Q: An arginine on a strand of ribosomal protein bL21 from Neorickettsia forms a salt bridge with the starting antibody Fv. What surrounds it?

A: Mostly strands bearing hydrophobic side chains, with charged residues nearby. All structures and binding effects here are computed estimates that only experiments could confirm. Numbering runs sequentially along each chain.

Target: MLAVVEQGSKQYLVRKGQVISVEKISAEPGKEVEISCVKCVLDEEARPHFGVGTVKAKVLAQERGEKLVIFKKRRRKNSRRRNGHRQYVTILRVTDVTL

Starting Fv: VH: EVQLVESGGGLIQPGGSLRLSCVVSGFTFDDYSMSWIRQAPGKGLEWVSVIYVMGVTDYADSVKGRFTISRDSSQNTLYLQMNSLRAEDTAVYYCARYYFYFSAWGQGTLVTVSS VL: DIQMTQSPSPLSASVGDRVTITCQASQDVSGRLNWYQQKPGKAPKLLIHDASSLHAGVPSRFSGSGSGTDFTFTISSLQPEDIATYYCQQSNFYPLTFGGGTKVEIK

A model of the two together, with the target as the first chain:
Amino acid sequence: MLAVVEQGSKQYLVRKGQVISVEKISAEPGKEVEISCVKCVLDEEARPHFGVGTVKAKVLAQERGEKLVIFKKRRRKNSRRRNGHRQYVTILRVTDVTL
Amino acid sequence: EVQLVESGGGLIQPGGSLRLSCVVSGFTFDDYSMSWIRQAPGKGLEWVSVIYVMGVTDYADSVKGRFTISRDSSQNTLYLQMNSLRAEDTAVYYCARYYFYFSAWGQGTLVTVSS
Amino acid sequence: DIQMTQSPSPLSASVGDRVTITCQASQDVSGRLNWYQQKPGKAPKLLIHDASSLHAGVPSRFSGSGSGTDFTFTISSLQPEDIATYYCQQSNFYPLTFGGGTKVEIK
Repeated sequence: MLAVVEQGSKQYLVRKGQVISVEKISAEPGKEVEISCVKCVLDEEARPHFGVGTVKAKVLAQERGEKLVIFKKRRRKNSRRRNGHRQYVTILRVTDVTL
Repeated sequence: EVQLVESGGGLIQPGGSLRLSCVVSGFTFDDYSMSWIRQAPGKGLEWVSVIYVMGVTDYADSVKGRFTISRDSSQNTLYLQMNSLRAEDTAVYYCARYYFYFSAWGQGTLVTVSS
Repeated sequence: DIQMTQSPSPLSASVGDRVTITCQASQDVSGRLNWYQQKPGKAPKLLIHDASSLHAGVPSRFSGSGSGTDFTFTISSLQPEDIATYYCQQSNFYPLTFGGGTKVEIK
């Protein structure tokens, strides 16, 4: 079972067990959260179900973006280009996708 | 220089317990997730466990409930507590630094579980 | 669990040959696909992360490409020191999984 979820300005195609890095969600590491914006769920036959379904995920970490990418971009692009380059991300493991 | 040094491997009977250690240096331990990976003799690589910086953990199904990953920031050391050992746990155990890929690996420590 | 299928295994080639190894995932891994080299008796070493990113200090003869479920690892000109087993590994799903490995040998 597969879901399209939205967090911040981005959409993610997810299924149980998947690890994603999303715009910050205010939750403690170790907590399970319900993703608030589920666009659709694709059932086992890939049939879409819009506006229904539940996606739960465990918060694995609260981090500043990928450390290597951030340091490399700062050296090449000047650290003053965009304040948003340094935003925190939340690392999630999808624990459940249900219709 | 990034270094990861495993220890604590050895020969143990089925049902026994063993604790592996991995001492790290050359990077800020508290900034990185850490993982254990194992390799049975003559076989491929198998992920065992991960621990994130703030202590969130996950495990392969084959070791859940028997193995416990932990970290001690004051000692720059990663641990794997292995209980209820089985013959199928026989492998070289590697510790590794993890952030969506295993960027640095230790040399490994051999665990042999045999009657 | 995500099955990772590598081919060929084993692979024989001559020094100077272009070597290509494929890795197929049972599901889309969103480019979270890494390649490691393991020489006999040694620990694995990261070569390529996130499908195509060359890890620091890795010679440029190594490269990776692909997306979705189909990934390719290439050695542009095989050197004697490249004799090893190569593993793909996905980080998009727990449990993290490795391919079965491809042993590269000299003809």

Q: VL Phe93 rests against target Arg15, Gly17 and Gln18. What does F93Y do?

A: Predicted binding is about the same, so the starting design remains the current lead. Tyrosine touches the same residues, and its hydroxyl apparently adds little.

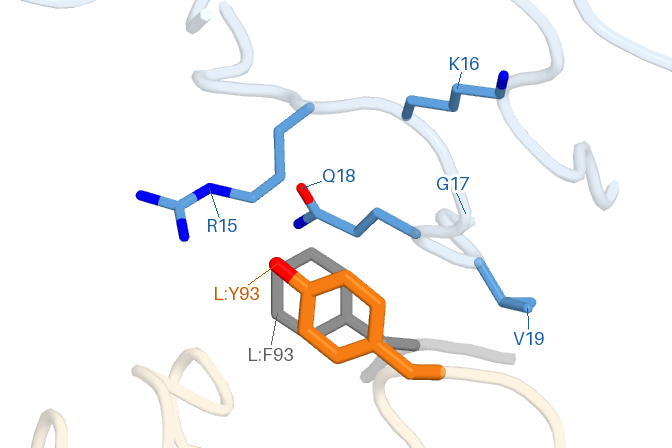
VL F93Y beside target Arg15, Gly17 and Gln18, with the old side chain gray, the new one orange and target residues blue. The close-ups each come from a single predicted structure, whose polar contacts are dashed; a bond that most other predictions lack is treated as absent in the text.

Q: And VL F93L, at that same contact?

A: It comes out far behind in the prediction, with no reliable placement on the target. A flat aromatic ring probably fits this stretch better than branched leucine.

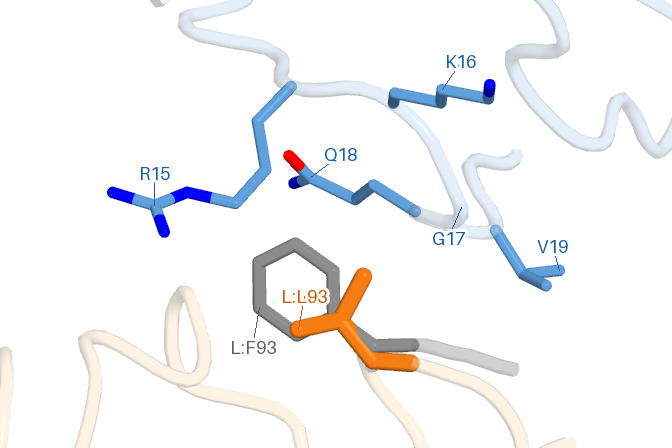
VL F93L near target Arg15, Gly17 and Gln18.

Q: VH Val56 sits against target Pro29 and Leu60. How does V56D fare?

A: Predicted binding is much weaker, and no dependable pose emerges. Burying a carboxylate against these nonpolar residues is likely costly.

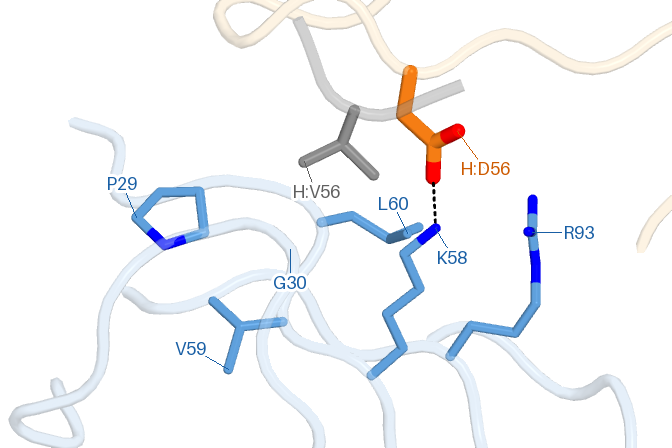
VH V56D near target Pro29 and Leu60.

Q: VL Arg32 has no consistent target contact. What about R32W?

A: The variant underperforms badly in silico, and its docking is uncertain. The contacts offer no explanation, though bulky tryptophan might disturb neighboring loops.

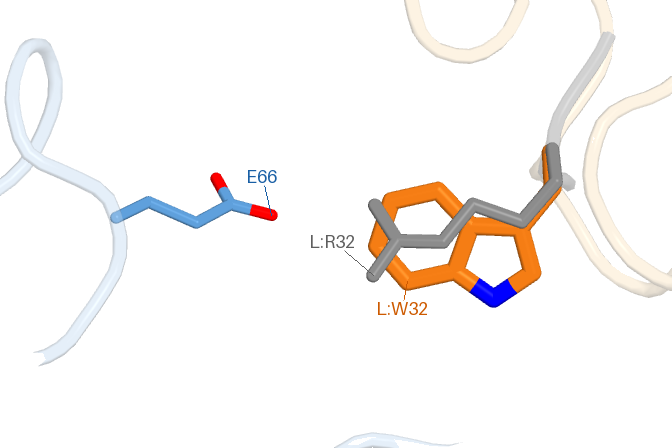
VL R32W laid onto the earlier design's pose, near target Glu66.

Q: VH Tyr52 leans on target Leu60. What happens with Y52D?

A: It falls far behind in the prediction, without a trustworthy pose. A short, charged side chain presumably cannot replace the ring's hydrophobic cover.

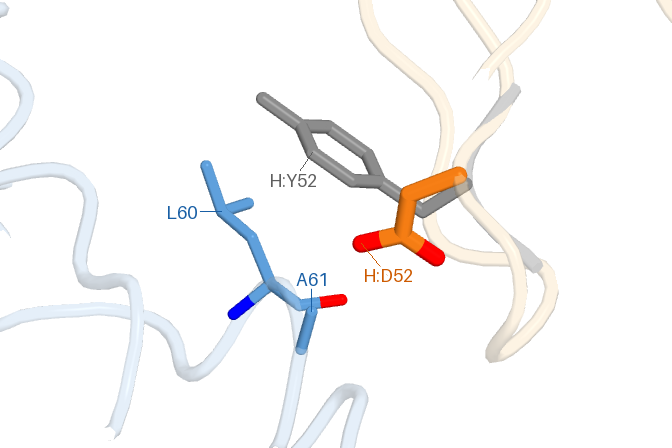
VH Y52D laid onto the earlier design's pose, near target Leu60 and Ala61.

Q: VH Asp58 makes the salt bridge with target Arg93. What does D58E change?

A: Predicted binding is much stronger, and this becomes the current lead. Glutamate pairs with both Arg93 and Lys58 of the target and packs against Leu60 and Arg93. VH Val56 also gains contact with target Gly30, and VH Thr57 a backbone hydrogen bond to target Lys58. The extra methylene probably supplies useful reach.

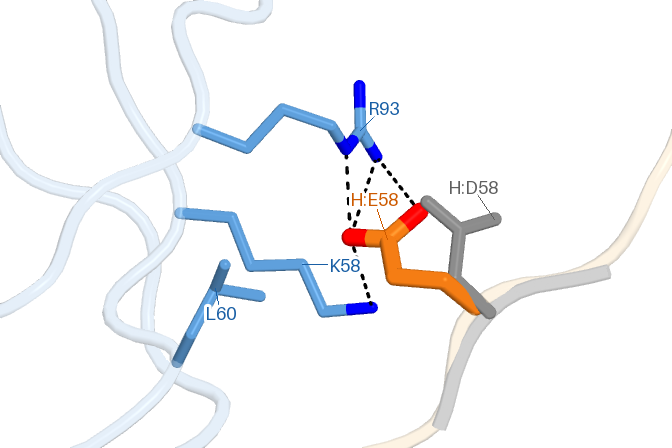
VH D58E with target Lys58, Leu60 and Arg93.

Q: VL Phe93 still touches target Arg15, Gly17 and Gln18. How does F93Y do on this background?

A: It comes out behind in the prediction and is dropped. The ring keeps its partners, but VL Tyr94 loses its backbone hydrogen bond to target Gly17, and VH Val56 leaves target Gly30. A small shift in pose may be responsible.

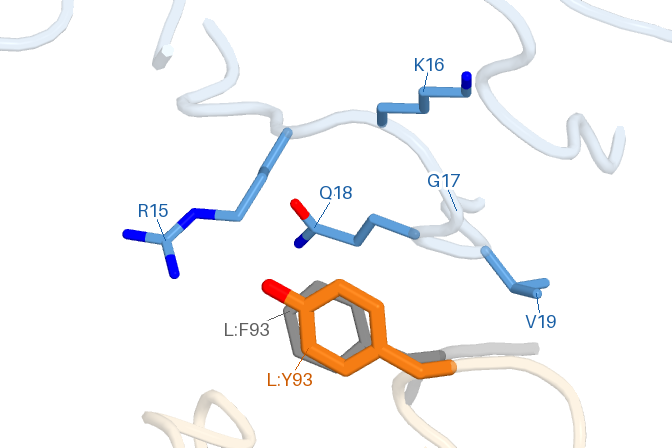
VL F93Y beside target Arg15, Gly17 and Gln18.

Q: VH Tyr32 lacks a stable target contact. What comes of Y32R?

A: It outperforms the current lead in silico and takes its place. Arginine forms a salt bridge with target Glu63 and hydrogen bonds to the backbone of Arg64 and Gly65, despite the like charge of nearby Arg86. VH Asp31 now pairs with that Arg86, VH Ser33 bonds to Glu63, and VH Tyr52 reaches target Ile91. This network seems to outweigh losing the Gly30 and Lys58 contacts that came with D58E.

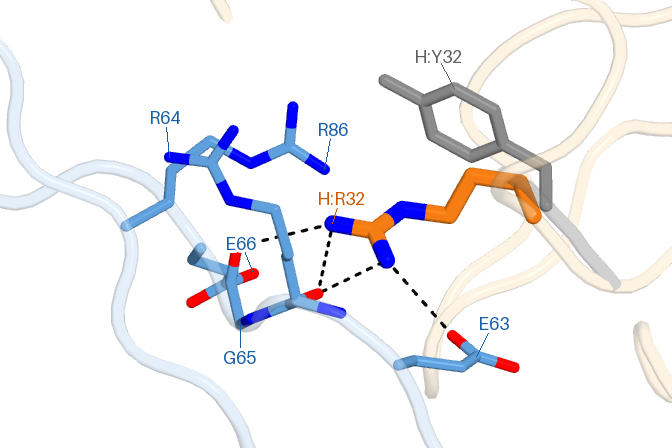
VH Y32R with target Glu63, Arg64, Gly65 and Arg86, the old binder laid onto the new pose.

Q: VL Ser30 only grazes target Gln18. What about S30V?

A: Predicted binding is far weaker. Valine also just brushes Gln18, but the VH contacts shift: Tyr99 gains target Glu63 and loses its hydrogen bond to target Ser21, Val53 leaves Glu63, and Phe100 leaves target Ile20. The effect looks indirect.

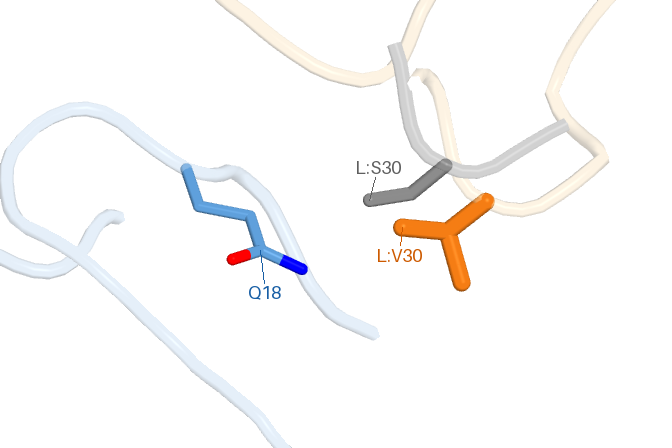
VL S30V near target Gln18.

Q: With both VH mutations in place, what does VL F93Y do to the contact with target Arg15, Gly17 and Gln18?

A: It comes out level in the prediction, and phenylalanine stays. Tyrosine keeps Gly17 and Gln18 but not Arg15, again with no evident benefit from the hydroxyl.

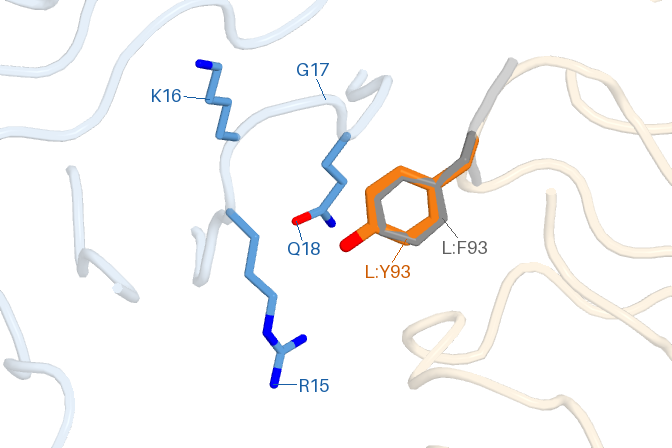
VL F93Y beside target Arg15, Gly17 and Gln18.

Q: VH Met54 lies against target Pro29. How does M54Q compare?

A: It comes out ahead in the prediction and is the new current lead. Glutamine keeps Pro29, adds packing on target Gln62 and hydrogen bonds to that residue's backbone. Its amide likely provides a polar anchor that methionine cannot.

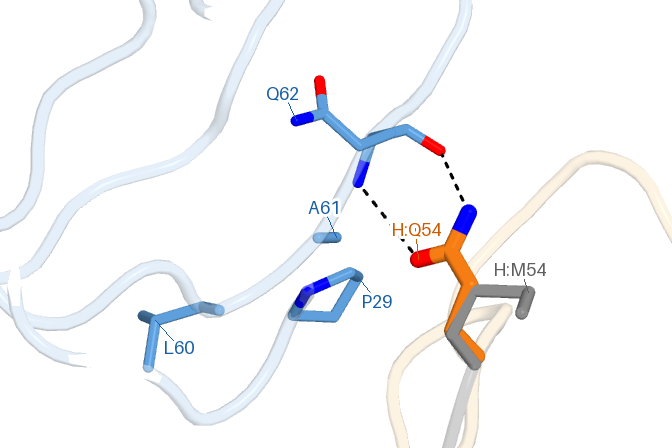
VH M54Q with target Pro29 and Gln62.

Q: VH Tyr99 hydrogen bonds to target Ser21 and contacts Glu66 and Ile91. And Y99L?

A: It underperforms in silico. Leucine touches target Glu63 and Ile91 but cannot bond to Ser21, and VH Arg32 loses its bond to target Gly65. These losses probably outweigh the removal of a like-charge approach between VL Asp50 and target Glu66.

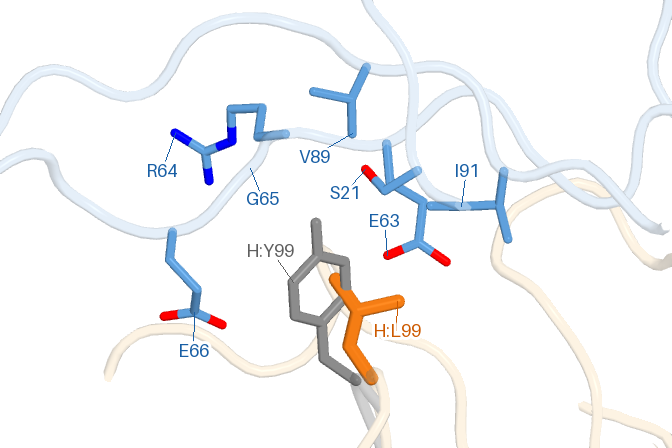
VH Y99L among target Ser21, Glu63, Glu66 and Ile91.

Q: VH Glu58 is paired with target Arg93. What does E58Q do?

A: Predicted binding is essentially unchanged, so glutamate is kept. Glutamine hydrogen bonds to Arg93, suggesting that length and polarity matter more here than charge.

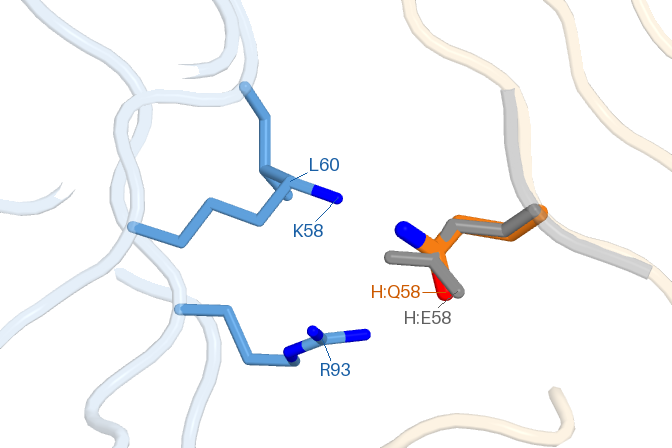
VH E58Q with target Lys58, Leu60 and Arg93.

Q: VL Asn92 packs against and hydrogen bonds to target Gln18, and pairs backbone to backbone with Val19. What about N92M?

A: The two are about even in silico, and asparagine stays. Methionine gives up the Gln18 hydrogen bond but keeps the packing and backbone pairing, while VL Asp28 gains a backbone hydrogen bond to target Arg15. The main chain may matter most here.

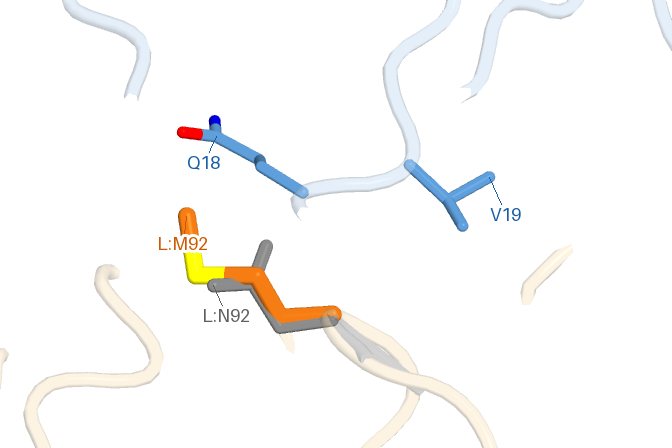
VL N92M with target Gln18 and Val19.

Q: VH Tyr52 now covers target Leu60, Ala61 and Ile91. How does Y52R fare?

A: Predicted binding is weaker. Arginine keeps Leu60 and Ala61 and bridges to target Glu63, and VL Tyr94 gains Leu60. However, position 52 loses Ile91, and VH Tyr99 loses its bond to target Ser21. As with aspartate, a charge seems a poor exchange for the ring.

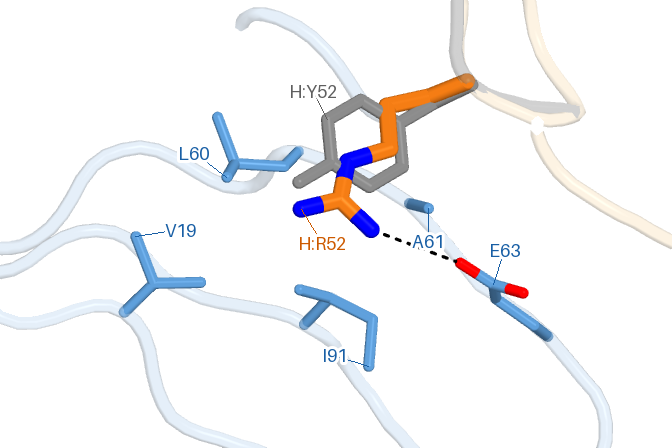
VH Y52R with target Leu60, Ala61, Glu63 and Ile91.

Q: Back at VL Ser30, on the fringe of target Gln18, what does S30K do?

A: It comes out behind in the prediction. Lysine only skims target Leu13 and Gln18, and VH Phe100 loses target Ile20, as it does with valine. Small serine may suit this edge, though its own contacts do not show why.

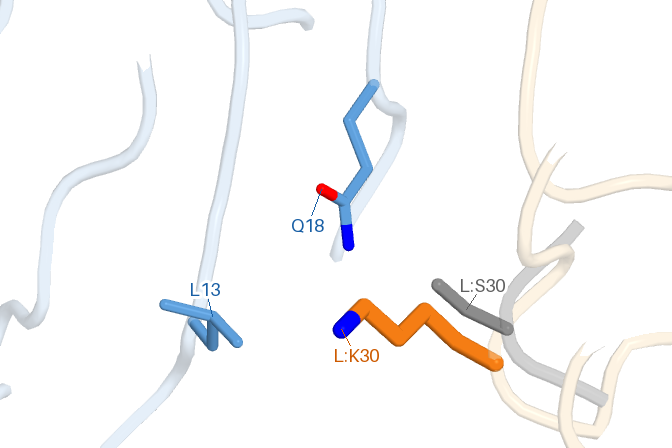
VL S30K near target Leu13 and Gln18.

Q: Which design is best overall?

A: The one carrying VH Y32R/M54Q/D58E, with VL unchanged. Its modelled interface is confident, and its predicted binding is much stronger than the starting design's.

Final Fv: VH: EVQLVESGGGLIQPGGSLRLSCVVSGFTFDDRSMSWIRQAPGKGLEWVSVIYVQGVTEYADSVKGRFTISRDSSQNTLYLQMNSLRAEDTAVYYCARYYFYFSAWGQGTLVTVSS VL: DIQMTQSPSPLSASVGDRVTITCQASQDVSGRLNWYQQKPGKAPKLLIHDASSLHAGVPSRFSGSGSGTDFTFTISSLQPEDIATYYCQQSNFYPLTFGGGTKVEIK

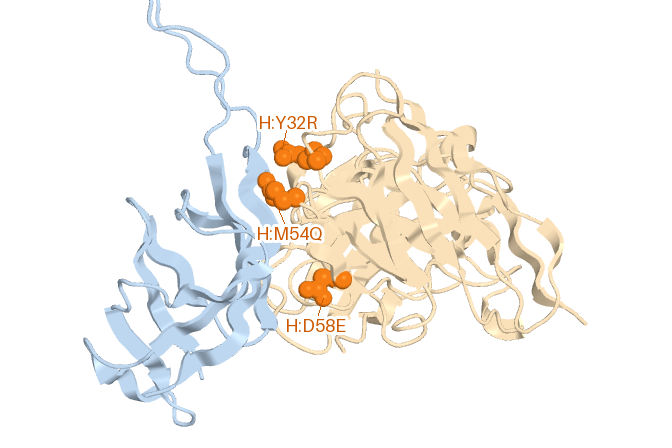
The whole final complex, with the target pale blue, the binder pale orange and side chains that differ from the start as orange spheres.

Q: What does this target want from a binder?

A: The predictions favor a hydrophobic center with polar anchors around it. VH Tyr52, Val56 and Phe100 cover target Val19, Pro29, Leu60 and Ile91, while VH Tyr99 adds a hydroxyl for Ser21. Around them, the preferences are arginine at VH 32 for target Glu63 and the adjoining backbone, glutamine at VH 54 for the Gln62 backbone, and glutamate or glutamine at VH 58 to reach Arg93. VL 92 supplies backbone pairing with target Val19, and VL 93 needs an aromatic ring, most consistently phenylalanine.

The predictions disfavor charges at VH 52, aspartate at VH 56, and leucine at VH 99 or VL 93. They also favor keeping VL Ser30 and Arg32, where the replacements tried are costly even though neither residue has much target contact.